The target is small ubiquitin-related modifier from Dendrobium: MASTSSKQDKGKSKKRKGEEIISLKVKSKDGEGEEIIYRVNATSKINELKKDYSNYQSFPINSIDFFFNGREIRDEDTPEQLKMKDGDEIEALIQ

The starting binder is a nanobody, numbered sequentially along its chain: QVQLQESGGGLVQAGGSLRLSCTTSGRTDSIDYMSWFRQAPGEEREFVGAISWSGDSTDYADSVKGRFTISRDNAKNTFYLQMNSLKTEDTAVYYCAAARLLASPRIIAYPYWGQGTQVTVSS

Modelled complex:
Amino acid sequence: MASTSSKQDKGKSKKRKGEEIISLKVKSKDGEGEEIIYRVNATSKINELKKDYSNYQSFPINSIDFFFNGREIRDEDTPEQLKMKDGDEIEALIQ
Amino acid sequence: QVQLQESGGGLVQAGGSLRLSCTTSGRTDSIDYMSWFRQAPGEEREFVGAISWSGDSTDYADSVKGRFTISRDNAKNTFYLQMNSLKTEDTAVYYCAAARLLASPRIIAYPYWGQGTQVTVSS
């Protein structure tokens, strides 16, 4: 069995808090449309995901509402403002 | 639509190497990156690395830097994950994913996924 040393990785790590990319899953409440995973910066506007999701799914953008933990996501909301974490889900309601 | 098929998974001893393939078919004109993810039991899918569609640029998770290399075979629409110096914590189902970069910077969409291939690293 090979032994591993307890070496600390001391290089110029590029990992910085607040610059991490998180993964958010957008899924439909009613099974309409596909699930899409988005990798986003915490300061990205979630409305950009709504634009992409609506365009990709061929739904009009005004027919889609996004929800996080039961609360409607507004156009200017960001993951940081809503305290989203890696792996969180956005529910899309398509009408 | 693009379809993705992984292959090359299997059982390998720690310290060994394994090469995974991801074959693409269908429409690829909207793909900006090909990416590898992995998922251990009870875990969320974890980003492993990505290569630009042109092959000019790569990015890797810190946990695999220096051990894993992503490449492209332009003649066959195939992308590879070369895994060297494998560790037991690399055991997972490996997925390839086709990604689209949104016009707004720093947002990457992953609408297309393969079905996964199992990699098991024994000690």

Every structure here is predicted, and every verdict on binding is computed from those structures rather than measured.

## Step 1: R100K, S104T, I108D, Y110V

In the binder's CDR3 loop, Arg100 forms a salt bridge with target Asp52, Ser104 touches target Glu48, and Ile108 and Tyr110 make backbone hydrogen bonds to target Arg39 and Ile37. How do these four swaps change predicted binding?

They erode it badly, and no reliable pose emerges. No single swap can be blamed, and the starting design remains the running best.

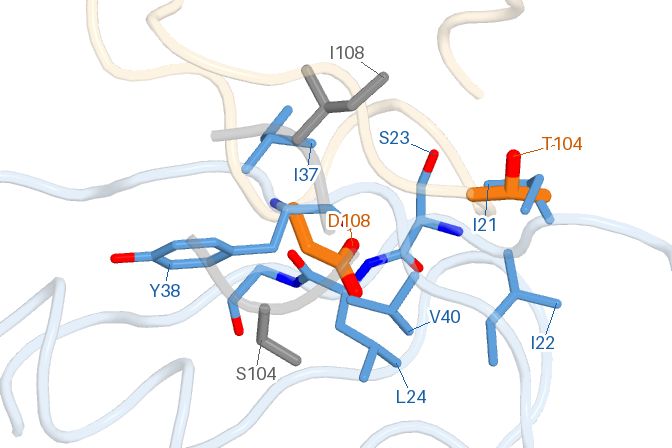
S104T and I108D, with old side chains gray, new ones orange, and target residues including Ile37 and Tyr38 blue. Dashes in these pictures mark polar contacts in a single prediction; the text goes by what most predictions agree on, which may be fewer bonds.

## Step 2: I108N, A109V

Binder Ile108 bonds to the backbone of target Arg39, while its neighbor Ala109 rests against target Tyr38. What affinity change should we expect?

A large decrease, with no dependable pose. Branched valine may crowd a spot that fits alanine, though the asparagine could also be responsible.

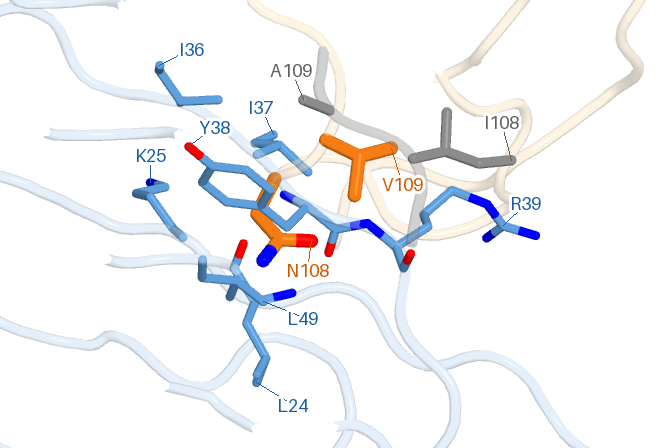
A109V and I108N, with target Ile37, Tyr38 and Arg39.

## Step 3: L102N, S104Y, I107H, P111L

Binder Ile107 nestles among target Val40, Ser44, Glu48 and Leu49. Binder Leu102 and Ser104 meet target Asp52 and Glu48, and Pro111 meets target Ile36 and Tyr56. Does replacing all four hurt?

Yes, predicted binding suffers greatly, and the binder's placement becomes uncertain. Polar histidine in a partly greasy patch is one plausible cause.

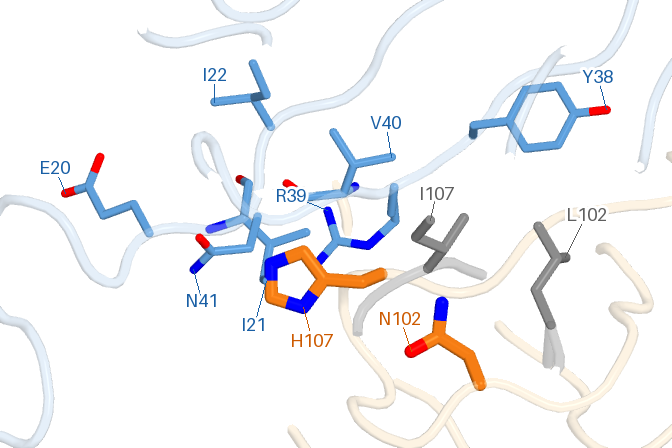
I107H and L102N, with target Tyr38, Arg39 and Val40.

## Step 4: L102R, A109Y

Binder Leu102 lies against target Asp52, and Ala109 against target Tyr38. Would arginine and tyrosine hold on more firmly?

No, far less firmly, the prediction says. Arginine beside aspartate looks attractive, but no trustworthy pose supports that pairing. Tyrosine may simply be too large for position 109.

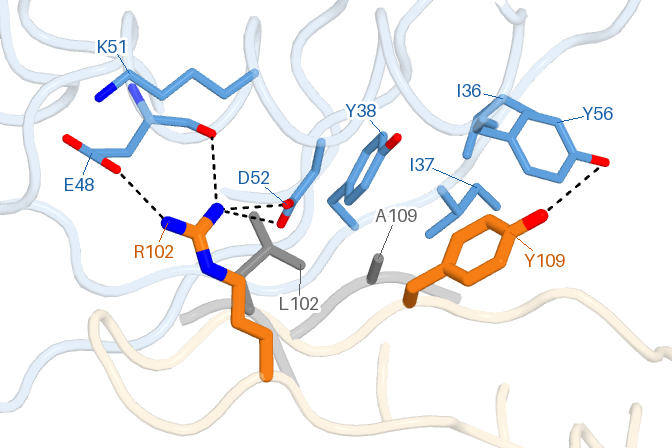
A109Y and L102R, with target Tyr38, Asp52 and Tyr56.

## Step 5: R100L, L102H, Y110I, Y112M

Binder Arg100 and Leu102 contact target Asp52, Tyr110 covers target Ile37 and Arg39, and Tyr112 touches target Tyr56. What do these swaps do to binding?

They sharply weaken it in the model, leaving the pose unresolved. Leucine cannot keep the salt bridge at position 100, which may contribute.

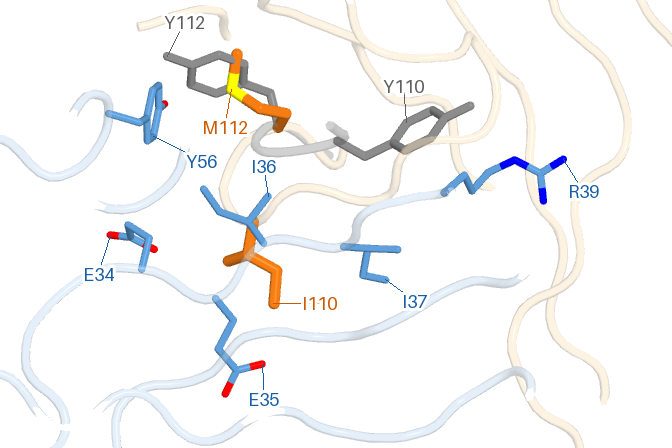
Y110I and Y112M, with target Ile37, Arg39 and Tyr56.

## Step 6: R100V, I107T, Y110L, P111G

These swaps span CDR3, from Arg100 on target Asp52, through Ile107 on target Val40 and Tyr110 on target Ile37, to Pro111 on target Tyr56. Which way does expected affinity move?

Steeply down, without a convincing pose. Lost charge, reduced hydrophobic bulk and a floppier backbone could each play a part.

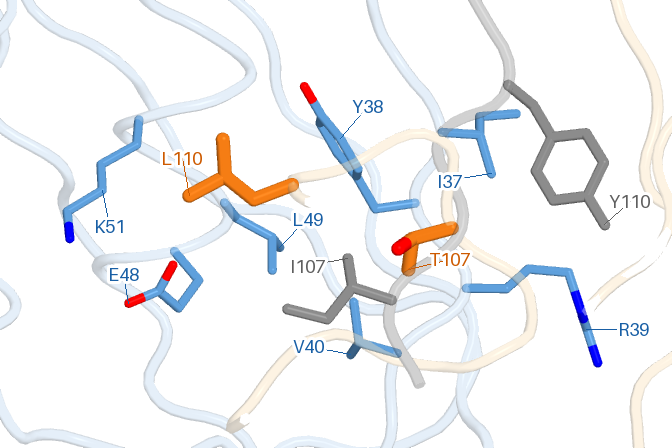
I107T and Y110L, with target Ile37, Val40 and Leu49.

## Step 7: I108L

Binder Ile108 pairs with target Arg39 through its backbone. Leucine is the same size but branches one carbon farther out. Does this swap hurt?

No, it is predicted to help, and Leu108 joins the running best. The backbone bond persists, and binder framework residue Glu44 gains a salt bridge to target Lys25. The local contacts don't explain the gain, though the binder may settle a little differently.

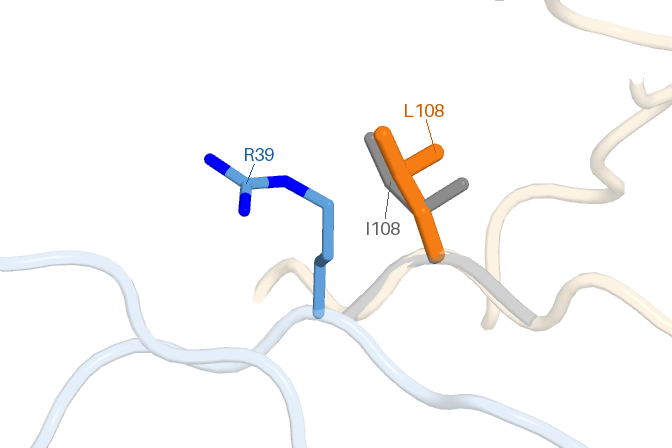
I108L, with target Arg39.

## Step 8: L108D, Y110F

Binder Leu108 and Tyr110 hydrogen-bond to the target's strand at Arg39 and Ile37. Would aspartate and phenylalanine give a firmer hold?

No, the modelled hold is much weaker, with no clear pose. Aspartate is a plausible culprit, since it favors strand geometry poorly, but the lost tyrosine hydroxyl is not tested separately.

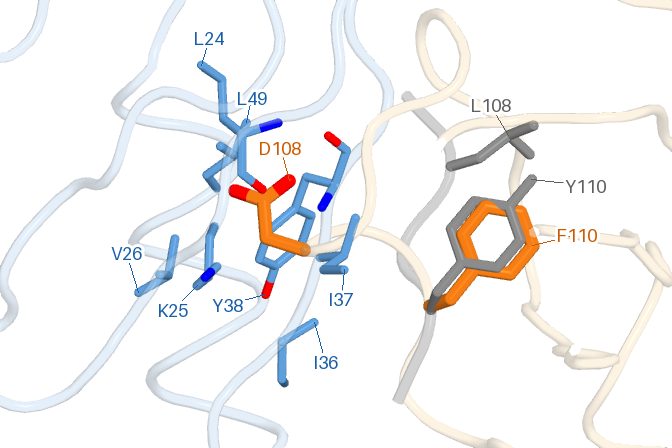
Y110F and L108D, with target Ile36, Ile37 and Tyr38.

## Step 9: L102D, I107L, A109Y, Y110V

Binder Leu102 touches target Asp52, while binder Ile107, Ala109 and Tyr110 line the target's strand from Ile37 to Val40. How does this set alter predicted binding?

It erodes it severely, and the binder cannot be placed reliably. Aspartate may be repelled by the acidic helix, and tyrosine at 109 again risks crowding.

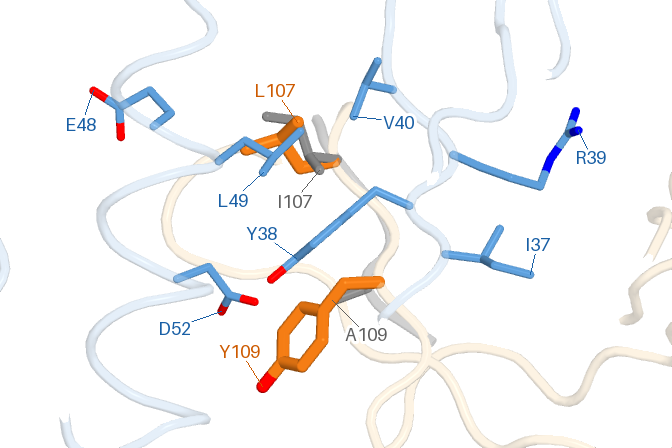
I107L and A109Y, with target Tyr38, Val40 and Leu49.

## Step 10: Y33E, R106G, Y110L, P111L

Tyr33 in the binder's CDR1 has no stable contact, and Arg106 only grazes target Arg39, Asn41 and Ser44. Binder Tyr110 lies on target Ile37 and Arg39, and Pro111 on target Tyr56. What is the expected affinity change?

An increase, so all four swaps enter the running best. Binder Glu33 and Asp59 both form salt bridges with target Arg39, and Gly106 adds a backbone bond to target Asn41. Binder Leu110 keeps the old contacts and adds target Tyr38, Leu111 stays on target Tyr56, and framework Phe37 moves from target Arg39 to Ser23 and Ile37.

Charge matching and longer backbone pairing probably help, but the credit belongs to the set. Y110L and P111L each appeared in an earlier losing set, so a group's result says little about its members.

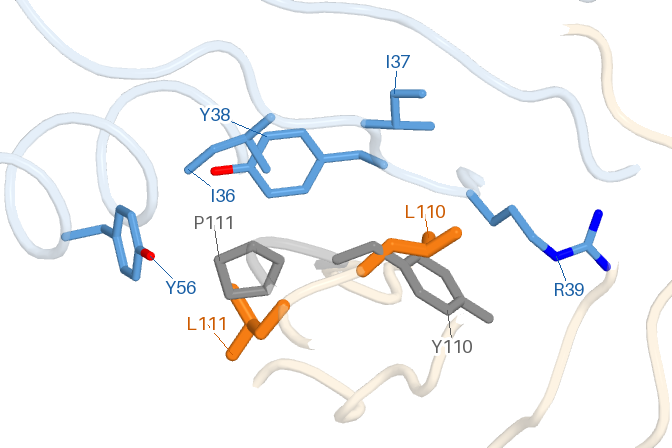
Y110L and P111L, with target Ile37, Tyr38, Arg39 and Tyr56.

## Step 11: M34L, A103G

Neither Met34 in CDR1 nor Ala103 in CDR3 consistently touches the target. Is there any harm in swapping them?

Yes, predicted binding suffers. The replacements make no stable contact either, so the interface offers no explanation. Position 34 usually points into a nanobody's core, where leucine might support the loops differently.

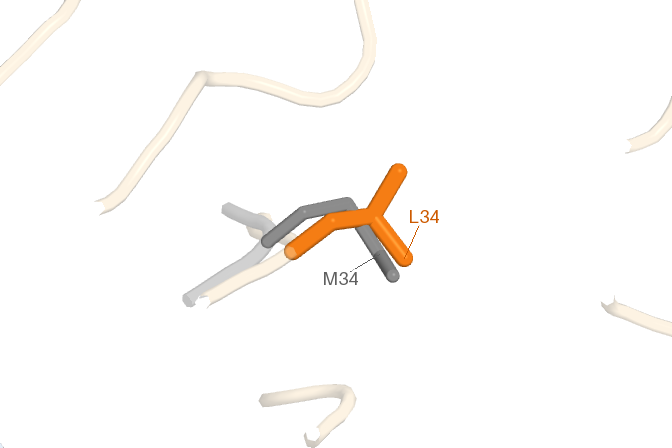
M34L, with no target residue near enough to draw.

## Step 12: A50E

Ala50 in the binder's CDR2 just brushes target Arg39. Would another acid near that arginine tighten the grip?

No, the computed grip is far looser. The pose shifts, and binder Glu50 finds no steady partner. Binder Glu33 and Asp59 lose their bridges to target Arg39, and Phe37 leaves target Ser23. Glutamate probably crowds a site that already has enough negative charge.

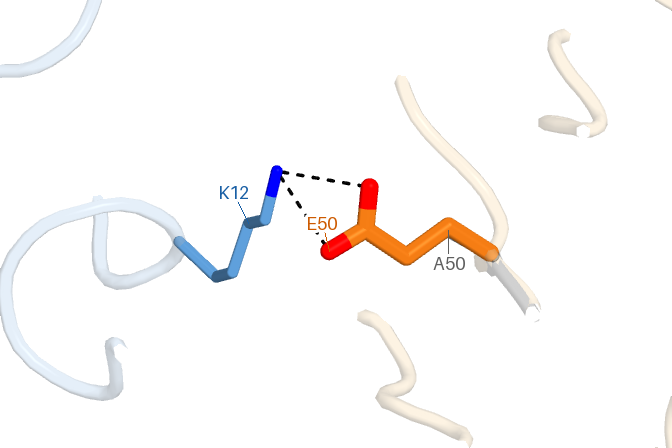
A50E, with the old binder laid onto the new pose and target Lys12 drawn.

## Step 13: I107T, L108I

Binder Ile107 sits among target Val40, Ser44, Glu48 and Leu49, while Leu108 both bonds to and leans on target Arg39. What does this pair do to binding?

It cuts predicted binding sharply. In a shifted pose, binder Thr107 reaches only target Val40, Ile108 keeps just its backbone bond, and Glu33 loses its salt bridge. Threonine seems too small and polar for the patch, though undoing step 7 may cost something too.

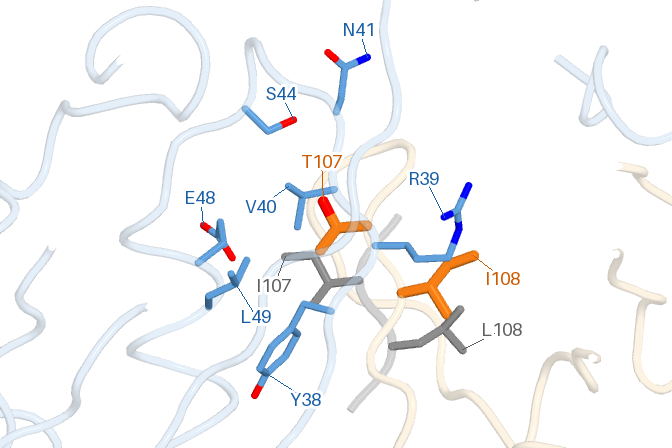
I107T and L108I, with target Arg39, Val40, Glu48 and Leu49.

## Step 14: L102G, A103G

Binder Leu102 rests on target Asp52, and Ala103 has no lasting contact. What happens to expected affinity with two glycines?

It increases, and both join the running best. The glycines only skim the target's helix around Asp52, while binder Ile107 trades target Ser44 for Tyr38. Flexibility may let the loop seat better, and removing a greasy side chain from beside an acid may also help.

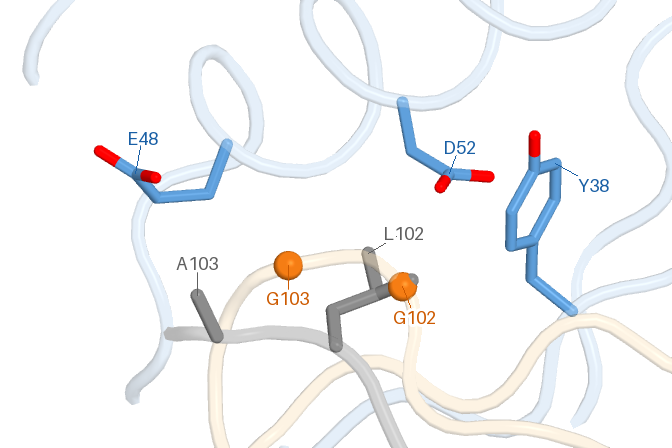
L102G and A103G, with target Tyr38, Glu48 and Asp52.

## Step 15: G102F, G103I, I107M, L110E

The two binder glycines hover by target Asp52. Binder Ile107 contacts target Tyr38, Val40 and Leu49, and Leu110 covers target Ile37 through Arg39. Do these swaps hurt?

Yes, heavily in the prediction, which yields no settled pose. Bulk in the turn and a charge against hydrophobic target Ile37 are both reasonable suspects.

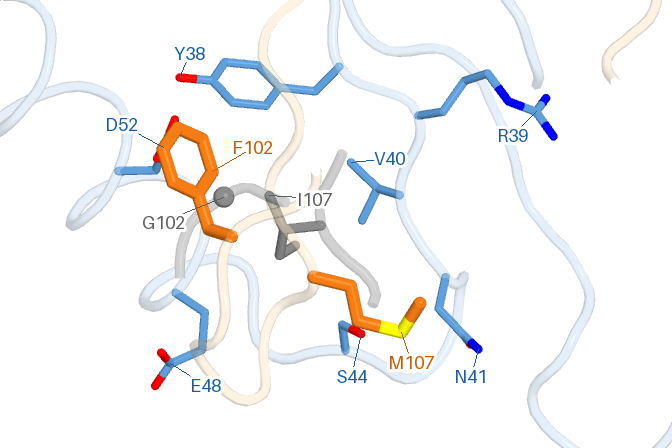
I107M and G102F, with target Tyr38, Val40, Glu48 and Asp52.

## Step 16: E33R, I107Q

Binder Glu33 pairs with target Arg39, and Ile107 fills the patch around target Val40. Would arginine and glutamine hold more firmly?

No, the predicted hold is far weaker and the pose uncertain. One swap turns attraction into likely repulsion, while the other offers an amide to a greasy surface. Either might be enough.

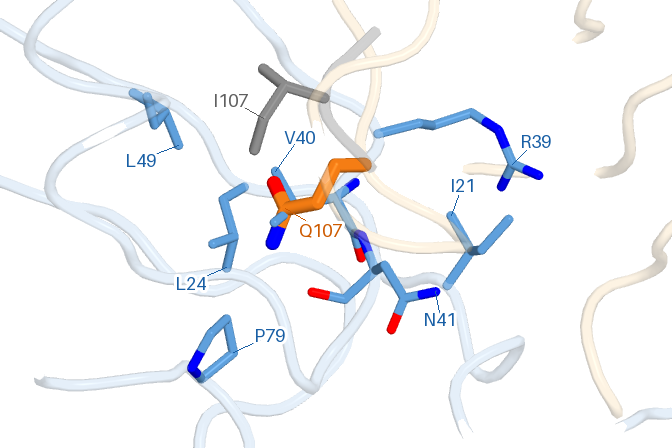
I107Q, with target Arg39, Val40 and Leu49.

## Step 17: S35E, D59T

Ser35 in CDR1 lightly touches target Arg39, and Asp59 in CDR2 forms a salt bridge with it. How does relocating the acid change binding?

It greatly erodes modelled binding. Binder Glu35 does bridge to target Arg39, but Thr59 loses contact, the pose shifts, and Phe37 leaves target Ser23 and Ile37 for Arg39. Where the acid sits appears to matter, even with net charge unchanged.

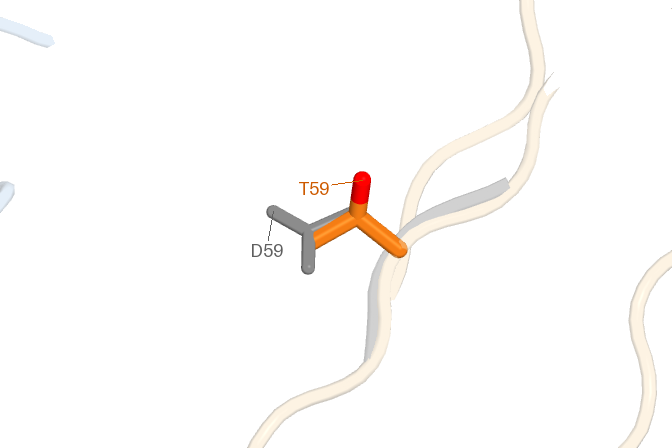
D59T, with no target residue near enough to draw.

## Step 18: G102M, G106T

Binder Gly102 grazes target Glu48 and Asp52, and Gly106 bonds to the backbone of target Asn41. What affinity change is expected from adding side chains?

A large decrease. Binder Thr106 keeps the bond and meets target Ser44 and Glu48, but Met102 makes no stable contact and the pose shifts. Binder Arg100, Ser104 and Leu111 lose target Asp52, Glu48 and Ile36, respectively. The added bulk may push the loop out of place.

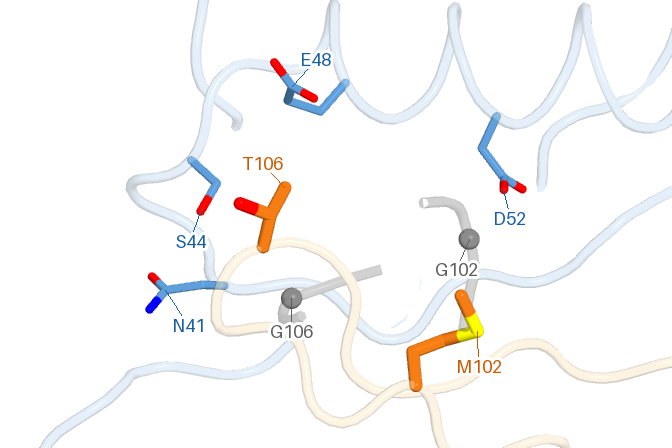
G106T and G102M, with target Asn41, Ser44, Glu48 and Asp52.

## What the target wants

The best design overall comes from step 14 and is predicted to bind far better than the start. It carries Y33E, L102G, A103G, R106G, I108L, Y110L and P111L: QVQLQESGGGLVQAGGSLRLSCTTSGRTDSIDEMSWFRQAPGEEREFVGAISWSGDSTDYADSVKGRFTISRDNAKNTFYLQMNSLKTEDTAVYYCAAARLGGSPGILALLYWGQGTQVTVSS

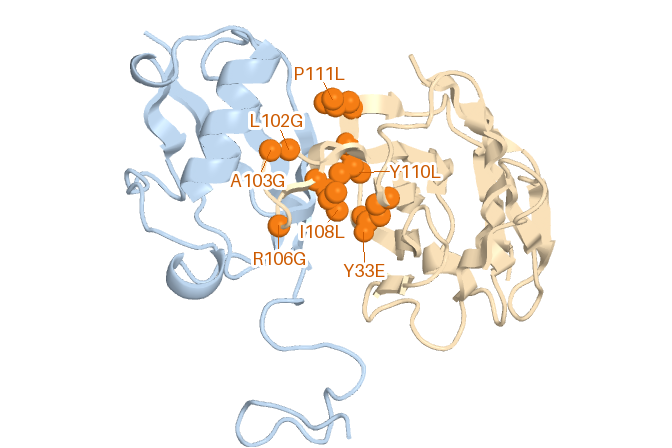
The final complex, with the target pale blue, the binder pale orange, and side chains that differ from the start as orange spheres.

The predictions favor a CDR3 that pairs with the target's strand, with backbone bonds from binder Gly106, Leu108 and Leu110 to target Asn41, Arg39 and Ile37. Hydrophobic side chains complete the fit: binder Ile107 on target Tyr38, Val40 and Leu49, small Ala109 on target Tyr38, and Leu111 on target Ile36 and Tyr56. Leucine beats isoleucine at 108, the only gain traced to a single swap. Binder framework aromatics Phe37, Phe47 and Trp113 add packing against the target's strands.

Around that core, the predictions favor well-placed opposite charges: binder Glu33 and Asp59 for target Arg39, Glu44 for target Lys25, and Arg100 for target Asp52. Beside the target's helix, they prefer a glycine pair at binder positions 102 and 103.

They argue against adding or relocating acids around target Arg39, putting polar side chains at binder 107, 108 or 110, and adding bulk at 109 or at the loop's glycines. Most of those warnings come from grouped swaps, so they are tendencies rather than rules for single positions.